The target is a LysR family transcriptional regulator from Pseudomonadota, and the sequence used here may cover only one of its domains. The binding site combines a helical surface, carrying serine, arginine and aromatic side chains, with neighboring loops, one of them rich in glycine.

Target sequence: MTDSKTLRVRVMQGETIAFGPGKADLLQAIAQTGSISGAAREMEMSYRRAWLLVEEMNRCFASPLVATATGGARGGGAAVTELGQEVLARYRRMQKKAAASIAADLRHLQGLMSAVQPEGEDDHA

The starting design is a helical minibinder of 84 residues: MTNKELAELFFAVFNEAKTDKQEDYAMDKLREIFNDKMIDALFLPWEYGNIDALAKELGEASDEKLKKAAKTLQELLAELIAAN

The predicted pose of the binder on its target:
Amino acid sequence: MTDSKTLRVRVMQGETIAFGPGKADLLQAIAQTGSISGAAREMEMSYRRAWLLVEEMNRCFASPLVATATGGARGGGAAVTELGQEVLARYRRMQKKAAASIAADLRHLQGLMSAVQPEGEDDHA
Amino acid sequence: MTNKELAELFFAVFNEAKTDKQEDYAMDKLREIFNDKMIDALFLPWEYGNIDALAKELGEASDEKLKKAAKTLQELLAELIAAN
Repeated sequence: MTDSKTLRVRVMQGETIAFGPGKADLLQAIAQTGSISGAAREMEMSYRRAWLLVEEMNRCFASPLVATATGGARGGGAAVTELGQEVLARYRRMQKKAAASIAADLRHLQGLMSAVQPEGEDDHA
Repeated sequence: MTNKELAELFFAVFNEAKTDKQEDYAMDKLREIFNDKMIDALFLPWEYGNIDALAKELGEASDEKLKKAAKTLQELLAELIAAN
């Protein structure tokens, strides 16, 4: 099975990545932790970067994918909206379908690739 | 220190953080004091430059945590000024 590290599907809005593997993982981490800070910690991502990704995805869609609350001691944090849950679910299905449809070509291409990987870069976008 | 003065100190620290690494370091120090939900609540008013809202959010924390935050922010500001 091809995962997001082997095949990365990115939905573009102009030159902006409206949604991709990094934003999908972040959205899931927010759903699991209940906060942007907790999600950033889980993903080993800086808080500023996590917030910027949330701001960007909220800007790219008709309504926010992540809702934030004030009054931190009284129940602040972050939650994935109903739209955010739908976008994440559809994105996961899209990635799975894309990977399945090109699996034979991808296996052939991987067979032509070097076994030596470049030094790794973390691509959470 | 009043909550408004603490909010002003918060802004001073994060304005002095000139690089992403300095900002991350400062944020990590605050995360030792405040839980994740509180950090989210503080960041929103800071991001929008709303000092009164930040002071209000800080006022939700216990006096013990506010004293720790004041000390931490004062130390961070001194460190960042010296580094820059």

Each mutant is compared with the parent sequence, meaning the best design up to that point. All structures and outcomes come from computational prediction, and none has been confirmed by experiment.

## Mutant 1: F43->M

Predicted affinity is essentially unchanged by F43->M. In helix 3 of the binder, F43 rests against the aromatic rings of target Y47 and W51. Methionine keeps the contact with Y47 and gives up W51, which suggests that a flexible hydrophobic chain can stand in for the ring. The parent sequence keeps F43.

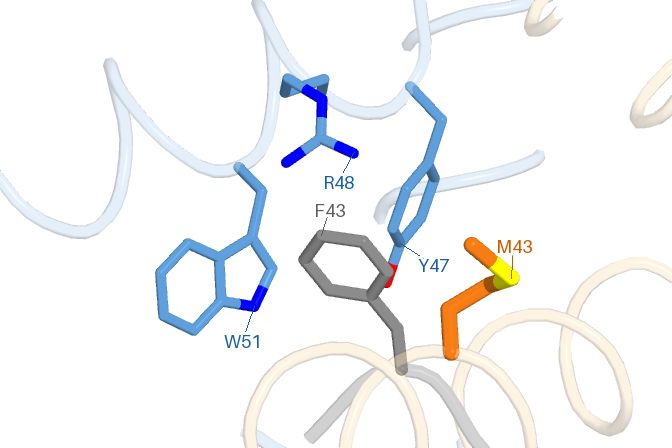
The F43->M change beside target Y47, R48 and W51, with the old side chain in gray, the new one in orange and target residues in blue. In every panel, a dashed line is a polar contact in that particular model; the text follows the consensus of the predictions, so the two can differ.

## Mutant 2: F43->E

F43->E is predicted to impair binding severely. Where phenylalanine meets target Y47 and W51, the mutant offers a carboxylate, and no reliable complex is modeled. The likely cost is stripping water from a charged group next to an aromatic surface.

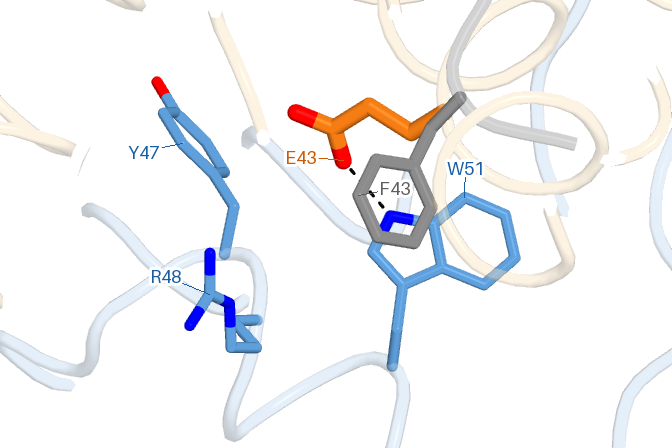
F43->E, shown with target Y47, R48 and W51.

## Mutant 3: D40->L

The D40->L mutant underperforms in silico by a wide margin. Binder D40, in helix 3, nestles against target S35, I36 and G77, and hydrogen bonds to target Y47 and the backbone of I36 and S37. Leucine has a similar branched shape, but its side chain cannot make these bonds, which may be why the mutant's placement is uncertain.

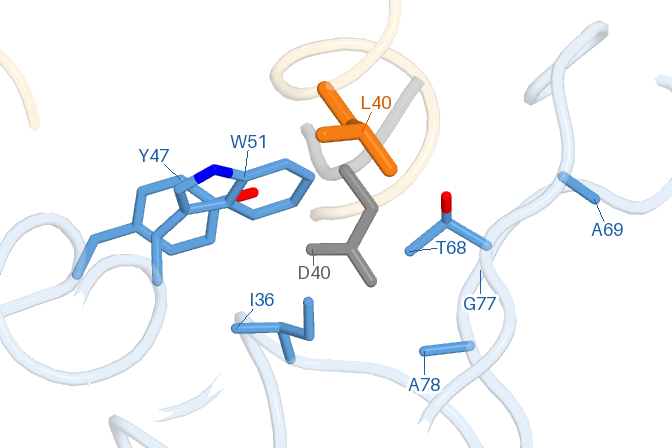
D40->L overlaid on the parent pose, with target residues including I36, Y47, W51 and G77.

## Mutant 4: R31->K

With R31->K, predicted affinity is much lower. From helix 2, binder R31 hydrogen bonds to both the side chain and the backbone of target S37, and lies against target R41 despite their like charges. Lysine yields no dependable binding mode, so positive charge alone seems a poor substitute for arginine's flat guanidinium group and its spread of hydrogen bond donors.

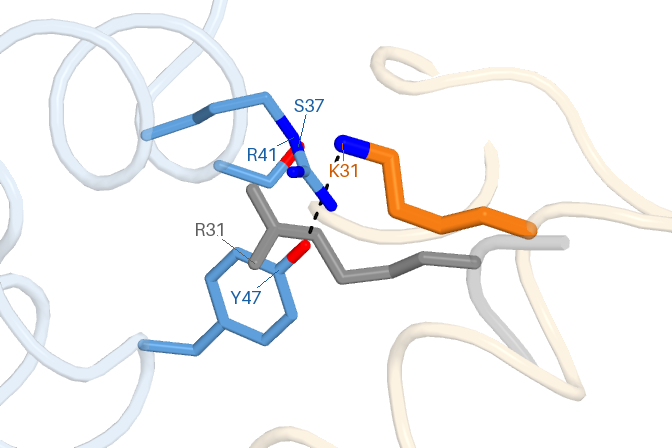
R31->K next to target S37, R41 and Y47.

## Mutant 5: D40->M

D40->M is computed to be highly unfavorable, and the prediction does not settle on a complex. Methionine is more adaptable than leucine, yet it is no better equipped to replace aspartate's hydrogen bonds to target I36, S37 and Y47. Together, the two mutants point to a polar requirement here.

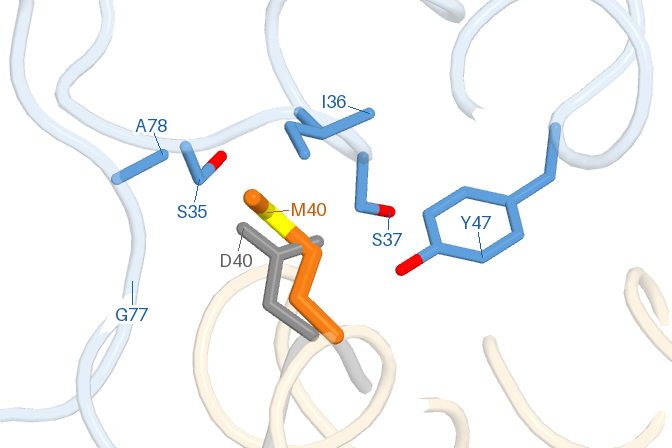
D40->M superimposed on the parent pose, near target S35, I36, S37 and Y47.

## Mutant 6: K37->A

Predicted affinity is lower for K37->A. Binder K37, in helix 3, lies along G76 and G77 of the target's glycine-rich loop. Alanine probably offers too little surface to cover that stretch, although the mutant's pose is too uncertain to confirm this.

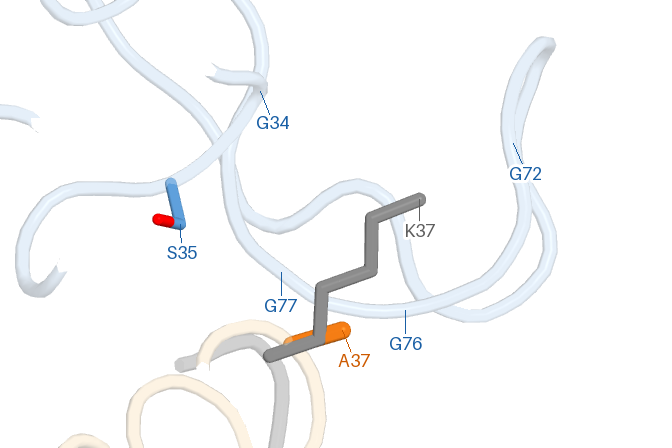
K37->A with target G34, S35, G72, G76 and G77.

## Mutant 7: R31->Y

R31->Y is predicted to impair binding greatly. Tyrosine is flat, like the tip of arginine, but its hydroxyl is unlikely to reproduce the bonds to both the side chain and the backbone of target S37. There is no trustworthy pose from which to read new contacts.

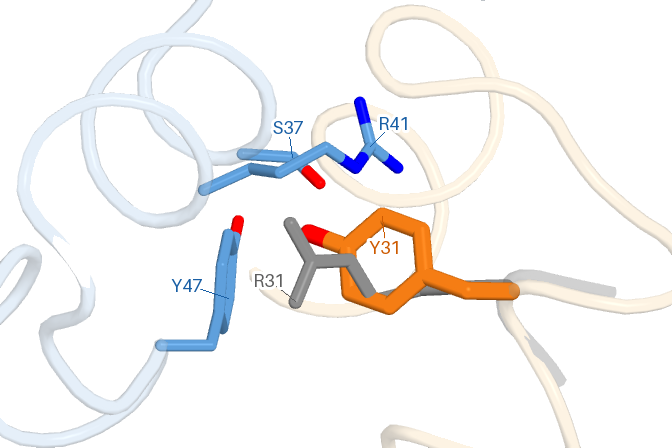
R31->Y laid over the parent pose, beside target S37, R41 and Y47.

## Mutant 8: D36->G

The D36->G change is computed to be strongly unfavorable. In helix 3, binder D36 sits against target S37 and G38, hydrogen bonds to S37 and forms a salt bridge with target R41. Glycine removes the side chain and may also loosen the helix. Either could explain why the complex becomes ill defined.

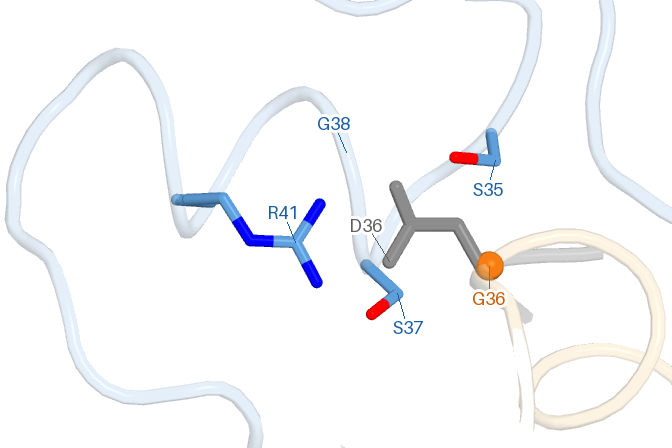
D36->G placed on the parent pose, with target S35, S37, G38 and R41.

## Mutant 9: L44->V

L44->V performs on a par with the parent sequence in silico. Binder L44, in helix 3, contacts target W51 and T70, whereas the shorter valine only grazes W51. Binder R31 also loses its bond to the backbone of target S37. These losses carry no evident penalty, and the parent sequence retains leucine.

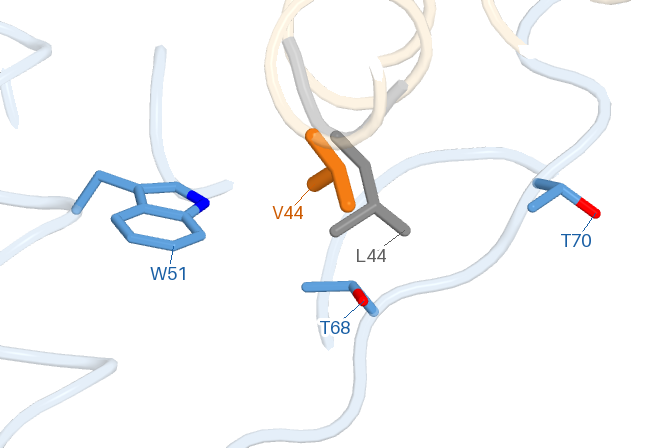
L44->V alongside target W51, T68 and T70.

## Mutant 10: R31->Q

Predicted affinity is far lower with R31->Q, and the binder cannot be placed reliably. Glutamine can donate hydrogen bonds, but it is shorter than arginine and uncharged. Taken with lysine and tyrosine, this suggests that engaging target S37 depends on arginine's particular reach and geometry.

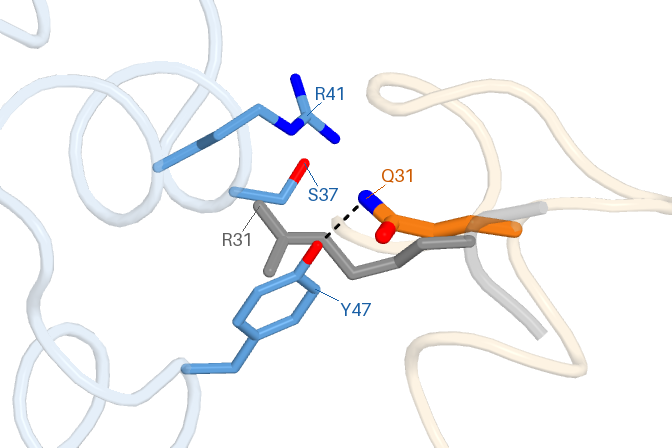
R31->Q, shown with target S37, R41 and Y47.

## Mutant 11: M38->E

M38->E is computed to be roughly neutral. Neither side chain at this helix 3 position makes a lasting contact with the target, which may explain why a charge is tolerated. Elsewhere, binder E47 comes to rest on target W51 without apparent benefit. The change is not carried forward.

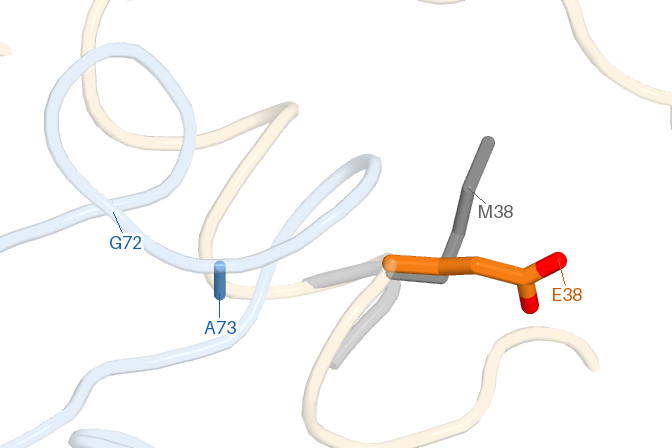
M38->E with target G72 and A73.

## Mutant 12: M27->I

The M27->I mutant outperforms the parent sequence in silico. Both residues lean on target Y47 from helix 2, so the contacts do not explain the difference. Possibly the stiffer, branched isoleucine gives up less freedom when it meets the ring. I27 becomes part of the parent sequence.

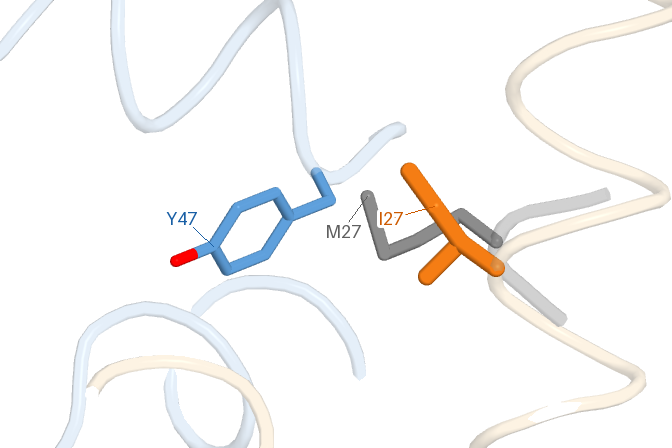
M27->I beside target Y47.

## Mutant 13: F43->S

F43->S underperforms heavily in silico. In the current parent sequence, binder F43 contacts target Y47, while the serine mutant has no well-defined pose. Small, polar serine probably leaves that ring uncovered, and as with glutamate, the result implies a need for hydrophobic bulk.

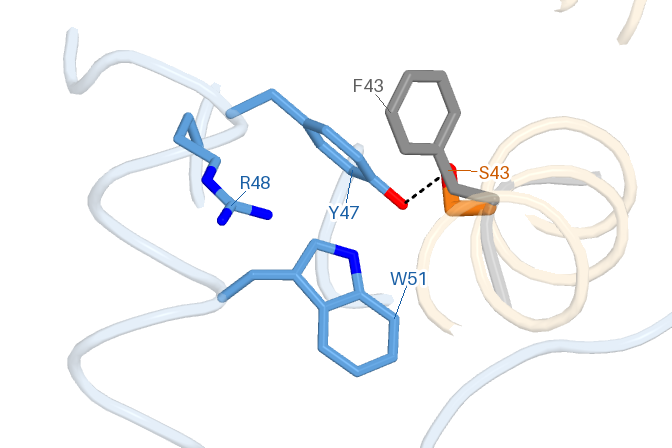
F43->S near target Y47, R48 and W51.

## Mutant 14: E47->Y

E47->Y is predicted to improve binding. Binder E47, in helix 3, forms a salt bridge with target R48 but also sits near the like charge of target E55. The new tyrosine instead packs against target Y47 and W51. Aromatic contact and relief of repulsion plausibly outweigh the loss of both the salt bridge and a hydrogen bond from binder E57 to the backbone of target G71. The parent sequence now carries M27->I + E47->Y.

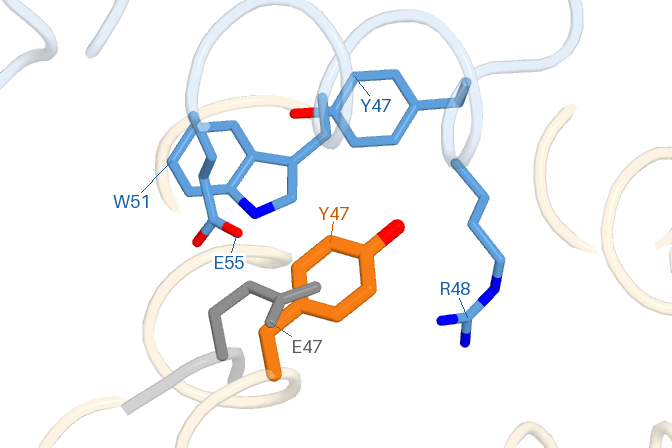
Binder E47->Y among target Y47, R48, W51 and E55.

## Mutant 15: K18->T

K18->T is computed to be unfavorable. The position lies in a binder loop, and neither residue holds a contact with the target. The packing between binder Y47 and target Y47 disappears, suggesting an indirect effect, though the contacts do not show how it arises.

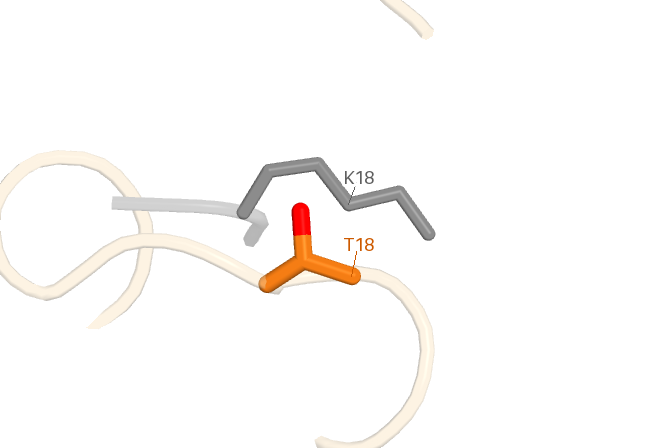
K18->T, with no target residue close enough to be drawn.

## Mutant 16: D36->T

With D36->T, predicted affinity is much lower, and no convincing complex emerges. Threonine could in principle hydrogen bond to target S37, but it cannot replace the salt bridge to target R41. Glycine lacks that ability too, so the carboxylate is probably what matters.

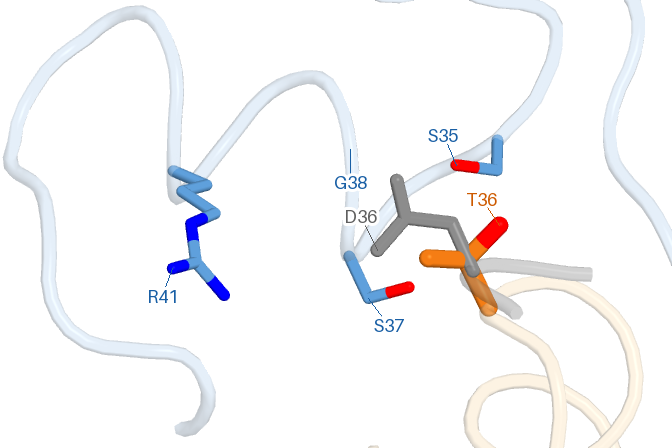
D36->T next to target S35, S37, G38 and R41.

## Mutant 17: M38->L

The M38->L mutant underperforms in silico. In this parent sequence, binder M38 just brushes target G75, and leucine makes no persistent contact. Binder F43 picks up target W51, but binder Y47 loses target Y47 and W51, and binder R31 no longer rests on target R41. Since glutamate is tolerated here in the starting design, these shifts seem a likelier cause than a specific need for methionine.

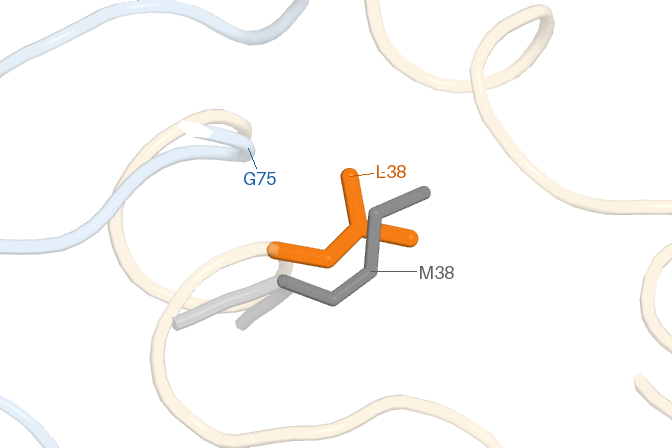
M38->L with target G75.

## Mutant 18: F43->M

Made on top of M27->I + E47->Y, F43->M is predicted to improve binding greatly, and it is kept. Methionine contacts target Y47, just as phenylalanine does, and the gains appear elsewhere. Binder D20 and Y47 now pack against target R48, and binder D24 hydrogen bonds to the backbone of target Y47.

The flexible side chain may let helices 2 and 3 settle more closely onto the target. The same change is neutral in mutant 1, so its benefit appears to depend on binder I27, Y47 or both, and the series does not separate these possibilities.

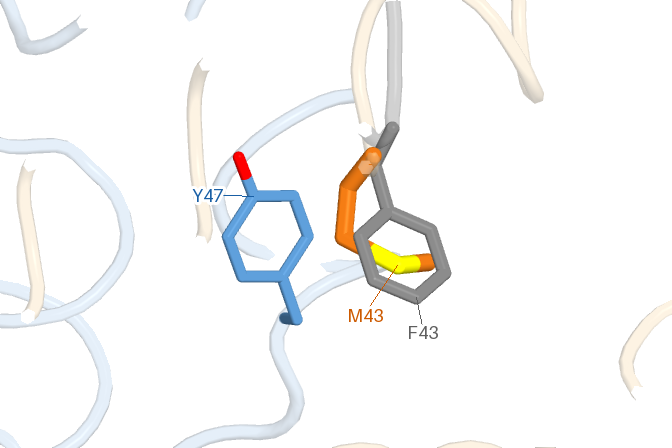
F43->M beside target Y47.

## The best design and the target's preferences

The best design carries M27->I + F43->M + E47->Y. Its interface is modeled with confidence, and its predicted affinity is far higher than that of the starting design.

Final sequence: MTNKELAELFFAVFNEAKTDKQEDYAIDKLREIFNDKMIDALMLPWYYGNIDALAKELGEASDEKLKKAAKTLQELLAELIAAN

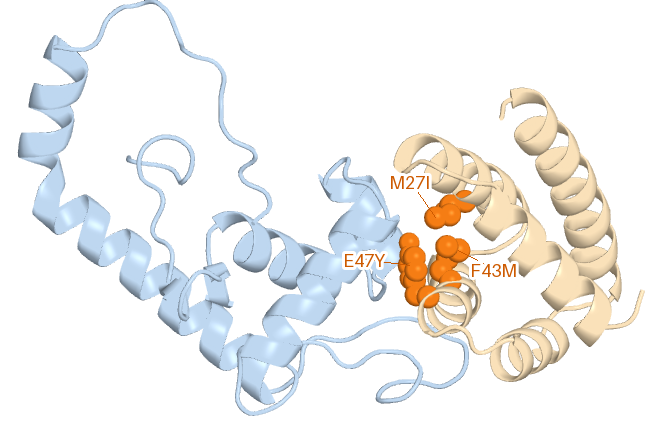
The whole final complex, with the target in pale blue, the binder in pale orange and the side chains that differ from the start as orange spheres.

The predictions favor a precise polar anchor around target S37. Binder R31 bonds to its side chain and backbone, binder D36 bonds to it while pairing with target R41, and binder D40 engages target Y47 and the backbone of I36 and S37. Every replacement tried at these positions is computed to be strongly unfavorable, even lysine for arginine. Next to this anchor, lysine is preferred to alanine at binder position 37, against the target's glycine-rich loop.

The predicted gains come from positions around target Y47 and W51, where the favored binder combination is isoleucine at 27, methionine at 43 and tyrosine at 47. Position 44 accepts leucine or valine in the starting design. In the final model, binder D20 and E23 also form salt bridges with target R48, binder E60 pairs with target R74, binder I39 packs against target S37 and Y47, and binder Y48 hydrogen bonds to target W51 and E55. No mutant tests these positions or binder D24.

The predictions argue against hydrophobic residues at binder position 40, small polar or acidic residues at 43, and loss of the arginine at 31 or the carboxylate at 36. They also call for care at 18 and 38, where a change can lower predicted affinity despite little direct contact. What they favor overall is an intact hydrogen bond network at target S37, with hydrophobic and aromatic side chains chosen in combination to cover target Y47 and W51.